User: The target is a putative pterin-4-alpha-carbinolamine dehydratase: MATLSEQRCKPCREGGASLKGEALKAYAEQLNPDWDVVDEHHLRREFRFDDFRQALAFVNRVGELAEQENHHPDIYLGYGRVRIDLWTHKIGGLHENDFVLAAKIDRL

The starting antibody Fv, numbered sequentially along each chain, is: VH: EVQLVESGGGLVQPGGSLRLSCAASGFTFKKVRIHWVRQAPGKGLEWVASIRGKSGTTYYADSVKGRFTISADTSKNTAYLQMNSLRAEDTAVYYCARAITYLMLDYWGQGTLVTVSS VL: DIQMTQSPSSLSASVGDRVTITCRASQSISNALAWYQQKPGKAPKLLIYSADILQSGVPSRFSGSRSGTDFTLTISSLQPEDFATYYCQQDFMPPLTFGQGTKVEIK

This is the structural model for those sequences.
């Protein structure tokens, strides 16, 4: 079975149904447990670093992954911390792409 | 100041085992990644394994998966590489190195030689 | 995995020459590239990180640059102590991967 981090994000049709219930749970259990599922709408995780330079380096790596996958999180950068919010705007909620990208971020 | 000191290398027969140690000083172990990188005689650098000091998460090169185990004892500020089922192609100088800014290896130990021959 | 293709494998140059070594990444790695110098019998030494930032204590004749997935280490005026093998390494994501190395020999 290919892990989430080994997959690629796929084109998403506008207006499709978001993941909920058991389908959402099955994807979420494949992620680092520090990811929160918020209101069955988005994934959220905060990362801590010793200083701003380390946090910025992490942000740049997340950004590059997002460009490679053509799937983009909301990124909040502060001194020694980064929060990632991840969801699919076309469907207003969670898509398998969100979990694929989150799993790739877990490997950073 | 910052130091990494490898030990435990030596001569071993194929199929044998060795345990390498990397004693670290001058930094907080749990906020870094520790890597083992090896260099066969006359060859380039090859990454072997790494461990995140905070989570204990480990990664291995395909060439050593199932045979080598990296671990860390944060109370002793020391990382270990348990090498089992050694083969001639594992002959190399083994370096431990620190990564603070992701995978950039800013401090390296002096290396310890492992020779696997019959 | 991200592969790093380094060239040339070796070169000979005279003291004072400008030397250029290149690495190409198999995919975009942003600026996440480091250069190391290794002299015979010694551990590698970090020269440059983030593609173009000099590590503390490294002479200013060393510089790095990036163009897309192509990275360059330049020694502006080669010195006798620069006889060494140079490696690039991507620090974007595991697994760590190094270029094959470039041996610089002083004529």
């Amino acid at each position: 079975m290919a892990t989430l981090s080994e997959q690629r994000c796929k084109p998403c049709r506008e207006g499709g149904a978001s993941l909920k219930g058991e389908a959402l749970k099955a994807y979420a259990e494949q992620l680092n447990p520090d990811w929160d599922v918020v209101d069955e709408h988005h994934l959220r995780r905060e990362f801590r670093f010793d200083d701003f330079r380390q946090a910025l380096a992490f942000v740049n790596r997340v950004g590059e992954l997002a460009e490679q996958e053509n799937h983009h999180p909301d990124i909040y950068l502060g001194y020694g911390r980064v929060r990632i919010d991840l969801w699919t705007h076309k469907i207003g909620g969670l898509h398998e792409n969100d979990f694929v990208l989150a799993a790739k971020i877990d490997r950073l | 100041e910052v130091q990494l000191v490898e030990s435990g290398g030596g001569l071993v027969q194929p199929g044998g085992s060795l345990r390498l140690s990397c004693a670290a000083s001058g930094f907080t172990f749990k906020k870094v990644r520790i890597h083992w990188v090896r260099q066969a005689p006359g060859k380039g650098l090859e990454w072997v394994a790494s461990i995140r000091g905070k989570s204990g998460t480990t990664y291995y090169a395909d060439s050593v998966k199932g045979r080598f185990t990296i671990s860390a004892d944060t109370s002793k500020n020391t990382a270990y590489l348990q090498m089992n089922s050694l083969r001639a192609e594992d002959t190399a100088v083994y370096y431990c190195a620190r990564a603070i800014t992701y995978l950039m290896l800013d401090y390296w130990g002096q290396g310890t030689l492992v020779t696997v021959s019959s | 995995d991200i592969q790093m293709t380094q060239s040339p494998s070796s070169l000979s140059a005279s003291v004072g020459d400008r030397v250029t070594i290149t690495c190409r990444a198999s995919q975009s790695i942003s600026n996440a590239l480091a250069w190391y110098q290794q002299k015979p019998g010694k551990a590698p030494k970090l020269l440059i990180y983030s593609a173009d930032i000099l590590q503390s204590g490294v002479p200013s004749r060393f510089s790095g640059s990036r163009s897309g997935t192509d990275f360059t280490l330049t020694i502006s005026s080669l010195q006798p102590e620069d006889f060494a093998t140079y490696y690039c390494q991507q620090d974007f994501m595991p697994p760590l991967t190094f270029g094959q190395g470039t041996k610089v020999e002083i004529k």

Advisor: All structures and binding effects here are computed, not measured.

User: What happens with VH R33E and VL N31F?

Advisor: Predicted affinity rises, making this the best design so far. In CDR-H1, Glu33 loses arginine's hydrogen bond to the target's Leu108 backbone, while VL position 31 makes no lasting contact either way. Elsewhere, VH Thr101 gains a backbone hydrogen bond to target Gln54 and VH Tyr102 meets target Phe49, though VL Gln27 releases target Gln68. The benefit may be indirect.

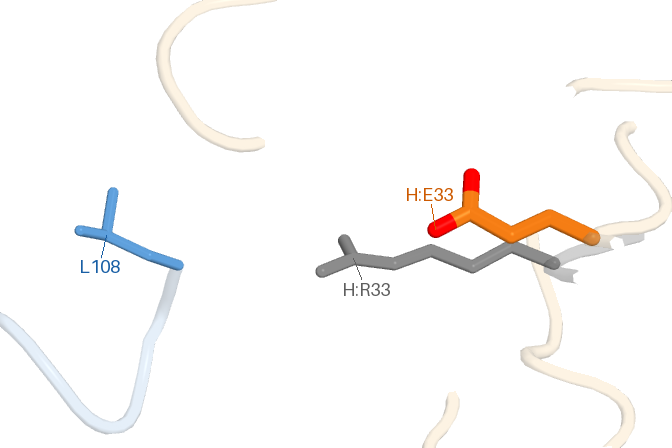
VH R33E beside target Leu108, with the old side chain gray, the new one orange and the target blue. These views use one predicted model apiece and draw its polar contacts as dashes; the text counts only contacts that most of the models share.

User: What about adding VH R52K, T101S and M104A?

Advisor: The variant is predicted to bind better, and all three carry forward. VH Lys52 keeps the hydrogen bond to target Leu108, VH Ser101 keeps its backbone bond to target Gln54, and VH position 104 still lacks stable contact. The gain may come from elsewhere, including a new salt bridge between VH Lys31 and target Asp50, and VH Tyr59 settling against target Arg107.

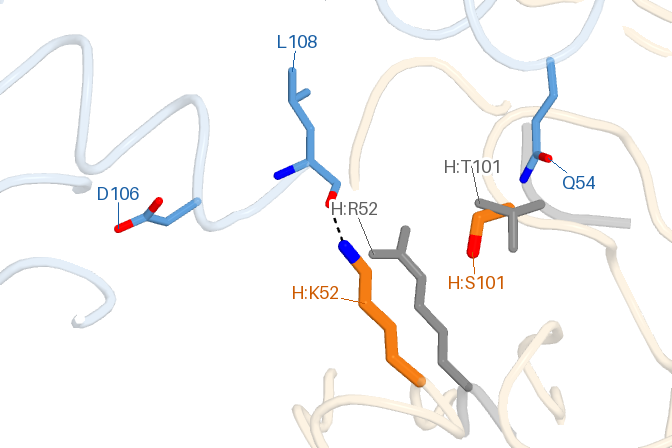
VH R52K and T101S with target Gln54, Asp106 and Leu108.

User: And VH T58V with VL F92Y?

Advisor: Predicted affinity falls sharply. VH Thr58 only grazes target Arg107, whereas Phe92 in CDR-L3 lies against the target's helical Arg61, Glu64, Leu65 and Gln68. An added hydroxyl may fit poorly there, but the variant cannot be placed reliably.

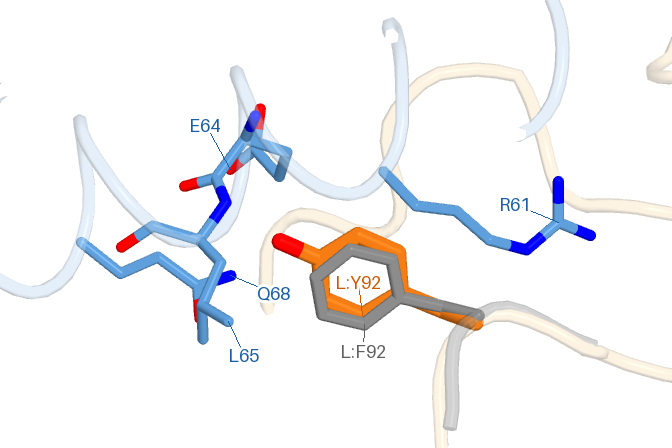
VL F92Y overlaid on the earlier pose, with target Arg61, Glu64, Leu65 and Gln68.

User: How do VL S28Y and F92L fare?

Advisor: They come out far behind in the prediction, with no dependable binding arrangement. Ser28 in CDR-L1 hydrogen-bonds to target Glu64 and Gln68. Tyrosine may be too bulky there, and leucine may not cover the helix as VL Phe92's flat ring does.

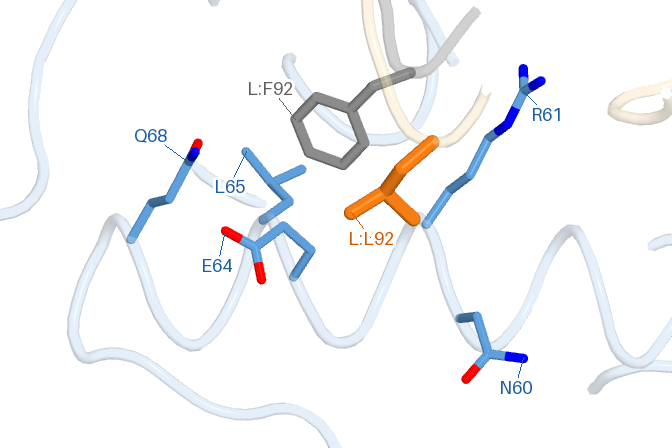
VL F92L with target Arg61, Glu64, Leu65 and Gln68.

User: What do VL S28I and D91E do?

Advisor: They are expected to hurt considerably. VL Ile28 keeps the backbone bond to target Gln68 and touches target Glu64, but cannot supply serine's side-chain hydrogen bond. Glu91 in CDR-L3 loses aspartate's salt bridge to target Arg61, suggesting that length matters as well as charge.

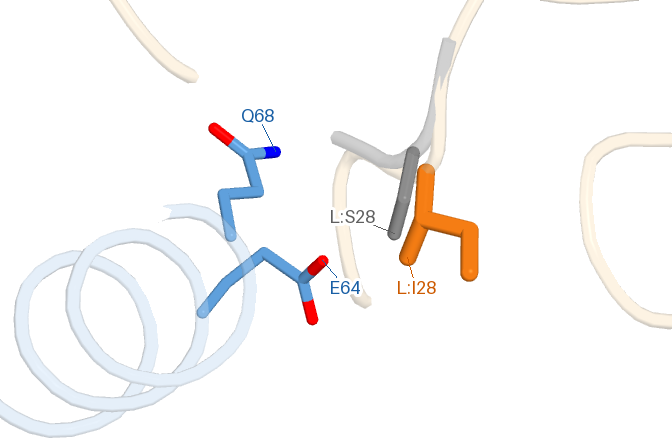
VL S28I with target Glu64 and Gln68.

User: What about VL S30Q and F92N?

Advisor: The variant is predicted to bind much worse, and its placement is uncertain. Ser30 in CDR-L1 sits against target Glu64, where glutamine may crowd the helix. Small, polar asparagine probably cannot replace VL Phe92's nonpolar surface.

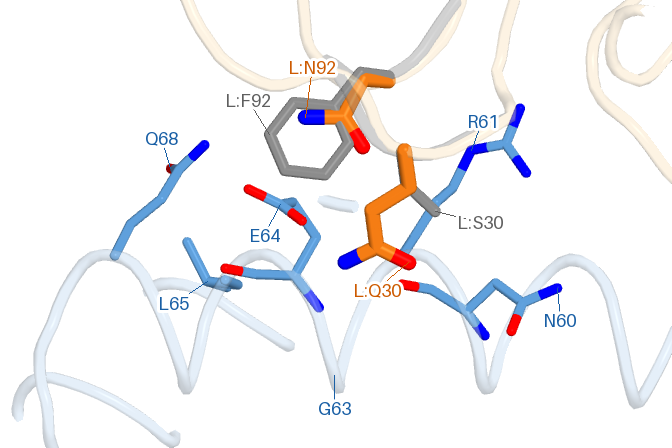
VL S30Q and F92N overlaid on the earlier pose, with target Arg61, Glu64 and Leu65.

User: And VL S30D, Y49F and I53T?

Advisor: Predicted affinity falls steeply, leaving no trustworthy pose. Aspartate at VL position 30 could repel target Glu64. VL framework Tyr49 and CDR-L2 Ile53 both rest against target Arg53, so their replacement could also contribute.

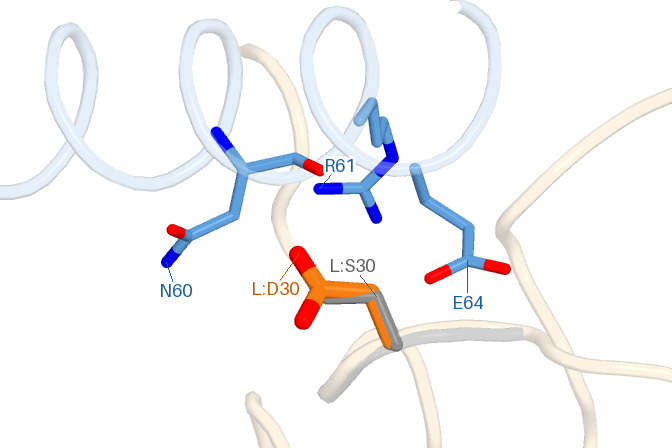
VL S30D overlaid on the earlier pose, with target Asn60, Arg61 and Glu64.

User: How does VH K52S with VL S30N compare?

Advisor: It comes out behind in the prediction, and docks differently. Ser52 in CDR-H2 loses lysine's hydrogen bond to the target's Leu108 backbone, perhaps for lack of reach. VL Asn30 now bonds to that backbone, replacing serine's contact with target Glu64.

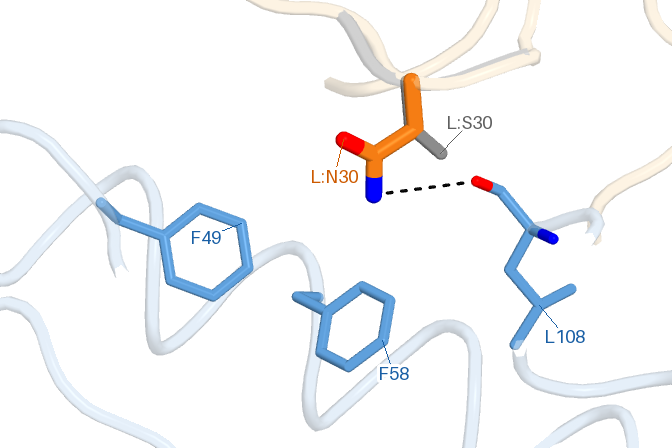
VL S30N with target Phe49, Phe58 and Leu108, the old binder overlaid on the new pose.

User: What happens with VH Y59F and Y102R?

Advisor: The pair is expected to hurt greatly. Tyr102 in CDR-H3 nestles among target Phe49, Ala57, Phe58, Arg61 and Leu108. Of these, arginine keeps only Arg61, and its charge probably suits this largely hydrophobic patch poorly. Phe59 in CDR-H2 still touches target Arg107 but, lacking a hydroxyl, loses the bond to its backbone.

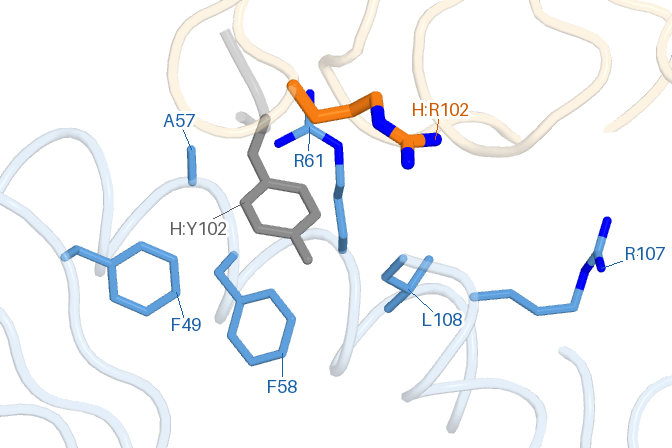
VH Y102R with target Phe49, Ala57, Phe58, Arg61 and Leu108.

User: And VH Y59T with VL I29R and I53Y?

Advisor: This is predicted to bind far worse, with no reliable placement. Threonine is probably too short to reproduce VH Tyr59's contacts with target Arg107. VL Ile53 touches target Arg53, while VL Ile29 has no lasting target contact but may support its loop. The contacts cannot apportion the loss.

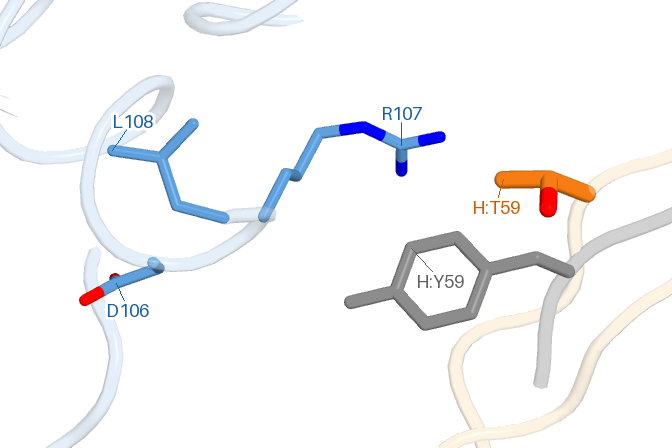
VH Y59T with target Asp106, Arg107 and Leu108.

User: What about VH S101A and VL P94Y?

Advisor: The variant comes out ahead in the prediction and becomes the best design so far. In CDR-L3, Pro94 only brushes target Arg107, whereas Tyr94 hydrogen-bonds to it through the main chain, plausibly because replacing proline frees a backbone NH. VH Ala101 rests against target Gln54 instead of bonding to it. VH Lys54 takes over from VH Lys31 in the salt bridge to target Asp50, and VL Asp1 pairs with target Arg107 as VH Tyr59 leaves it. Neither substitution can be credited alone.

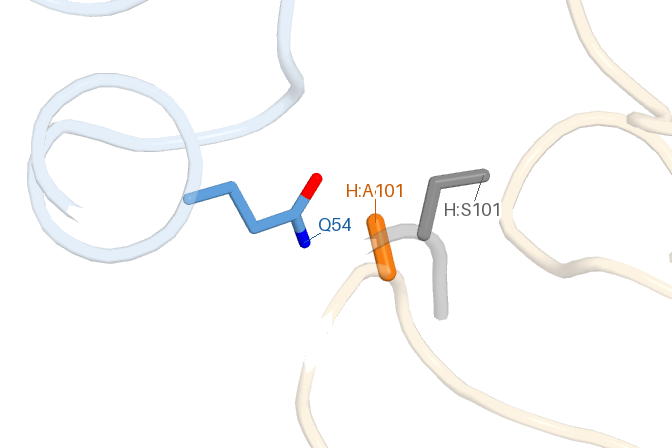
VH S101A with target Gln54.

User: How do VH Y59H and VL F92H fare?

Advisor: Predicted affinity falls a long way, and the pose is unresolved. VH Tyr59 now bonds to the target's Asp106 backbone, which histidine may not reach. At VL position 92, a smaller, more polar ring may suit target Leu65 less well.

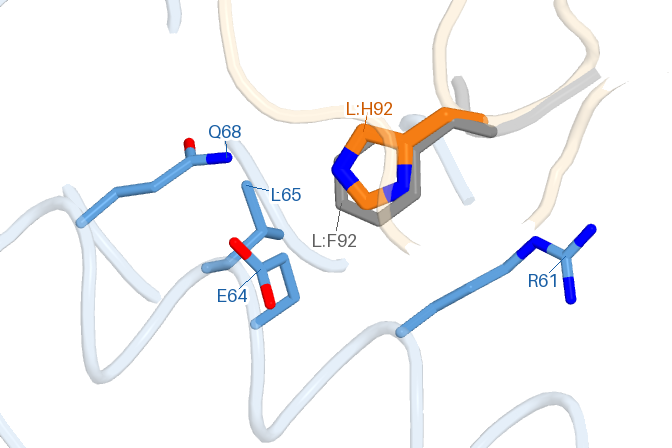
VL F92H overlaid on the earlier pose, with target Arg61, Glu64, Leu65 and Gln68.

User: And VH Y59F with Y102L?

Advisor: They are expected to hurt. VH Phe59 loses the bond to target Asp106. VH Leu102 retains contact with target Ala57, Phe58 and Arg61 but misses Leu108. The setback is milder than with Y59F and Y102R, consistent with a hydrophobic preference, although the parent designs differ.

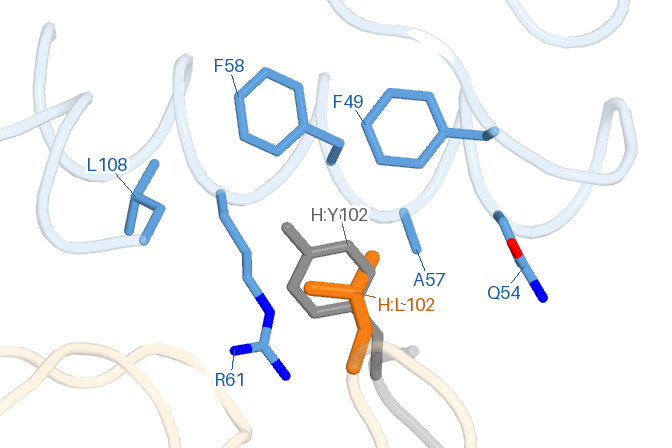
VH Y102L with target Ala57, Phe58, Arg61 and Leu108.

User: What do VL S30R and F92R do?

Advisor: They come out far behind in the prediction, without a convincing pose. Both original residues touch target Glu64, but any attraction to it may be outweighed by crowding, repulsion from target Arg61 and loss of the phenyl ring.

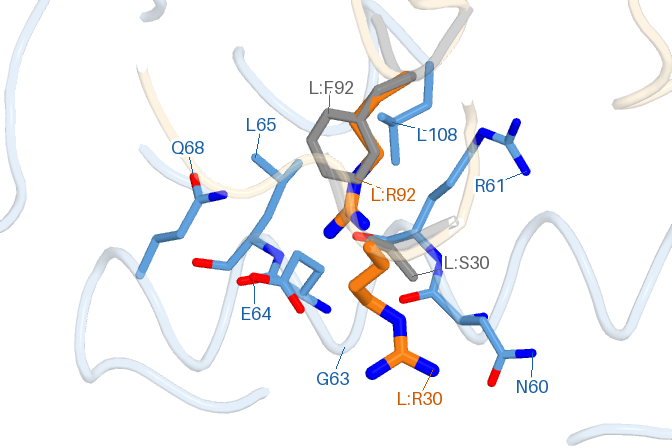
VL S30R and F92R overlaid on the earlier pose, with target Arg61, Glu64 and Leu65.

User: What about VL F92L and Y94V?

Advisor: The variant is predicted to bind much worse and cannot be positioned with confidence. Leucine again removes the ring lying along the target helix. VL Tyr94 holds target Arg107 through its backbone, which branched valine might distort.

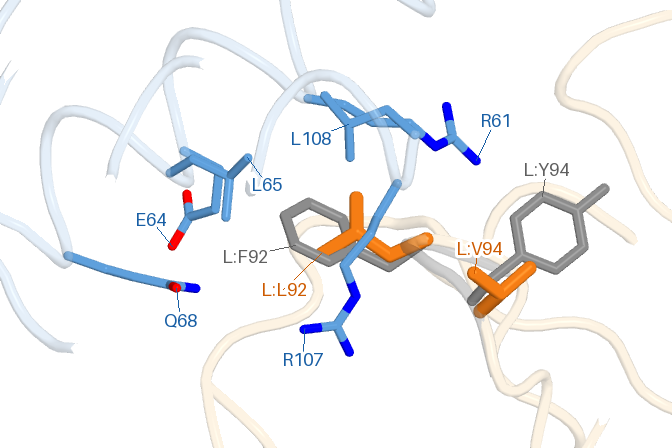
VL F92L and Y94V overlaid on the earlier pose, with target Arg61, Leu65 and Arg107.

User: And VH Y102D with VL S28N?

Advisor: Predicted affinity falls heavily, and no clear pose emerges. Aspartate would put a short, charged group where VH Tyr102 covers target Phe58 and Leu108. Asparagine may also disturb VL Ser28's bond to target Glu64.

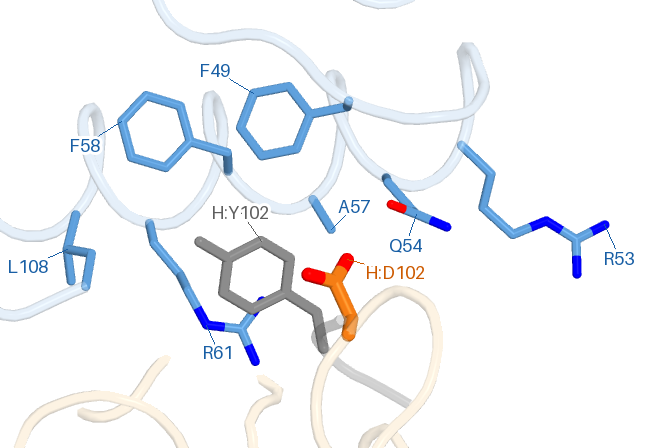
VH Y102D overlaid on the earlier pose, with target Ala57, Phe58, Arg61 and Leu108.

User: How do VH A101S and A104L with VL S30Q fare?

Advisor: They are expected to hurt badly, leaving the docking uncertain. VH Ala101 touches target Gln54, and VH Ala104 has no stable contact. Earlier designs tolerate serine and bulky methionine at those respective positions, so suspicion falls on VL Gln30 crowding target Glu64, though that is not isolated.

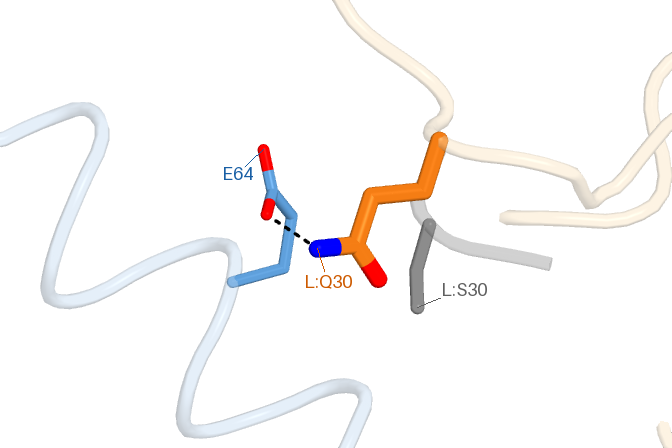
VL S30Q with target Glu64.

User: Which design is best overall?

Advisor: It carries VH R33E, R52K, T101A and M104A with VL N31F and P94Y. It is predicted to bind far better than the start, with moderate confidence in the modelled interface.

Its sequence is: VH: EVQLVESGGGLVQPGGSLRLSCAASGFTFKKVEIHWVRQAPGKGLEWVASIKGKSGTTYYADSVKGRFTISADTSKNTAYLQMNSLRAEDTAVYYCARAIAYLALDYWGQGTLVTVSS VL: DIQMTQSPSSLSASVGDRVTITCRASQSISFALAWYQQKPGKAPKLLIYSADILQSGVPSRFSGSRSGTDFTLTISSLQPEDFATYYCQQDFMYPLTFGQGTKVEIK

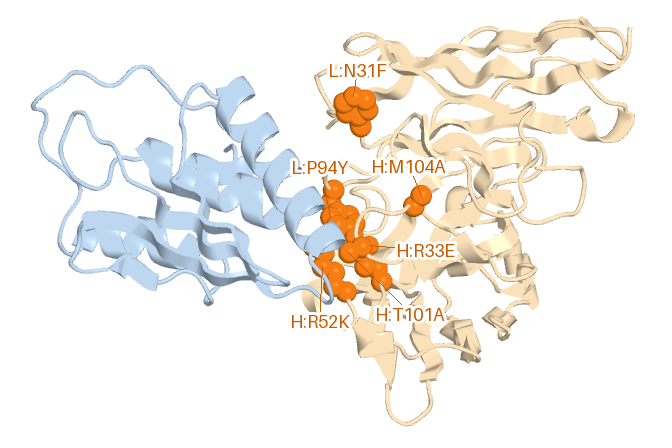
The final complex, with the target pale blue, the binder pale orange and side chains that differ from the start as orange spheres.

User: What does this target want from a binder?

Advisor: The predictions favor two aromatic anchors: VH Tyr102 against target Ala57, Phe58, Arg61 and Leu108, and VL Phe92 along target Arg61, Glu64 and Leu65. Around them, they favor small serines at VL positions 28 and 30 beside target Glu64, and VL Asp91 paired with target Arg61. VH Tyr59, the VL Tyr94 main chain and VH Lys52 hydrogen-bond to the target's backbone from Asp106 to Leu108, while a VH lysine complements target Asp50.

They disfavor replacing either anchor, especially with a charged residue, enlarging those serines, lengthening VL Asp91, or removing the hydrogen-bonding groups at VH positions 52 and 59. Because every variant combines substitutions, these preferences for individual positions remain inferences.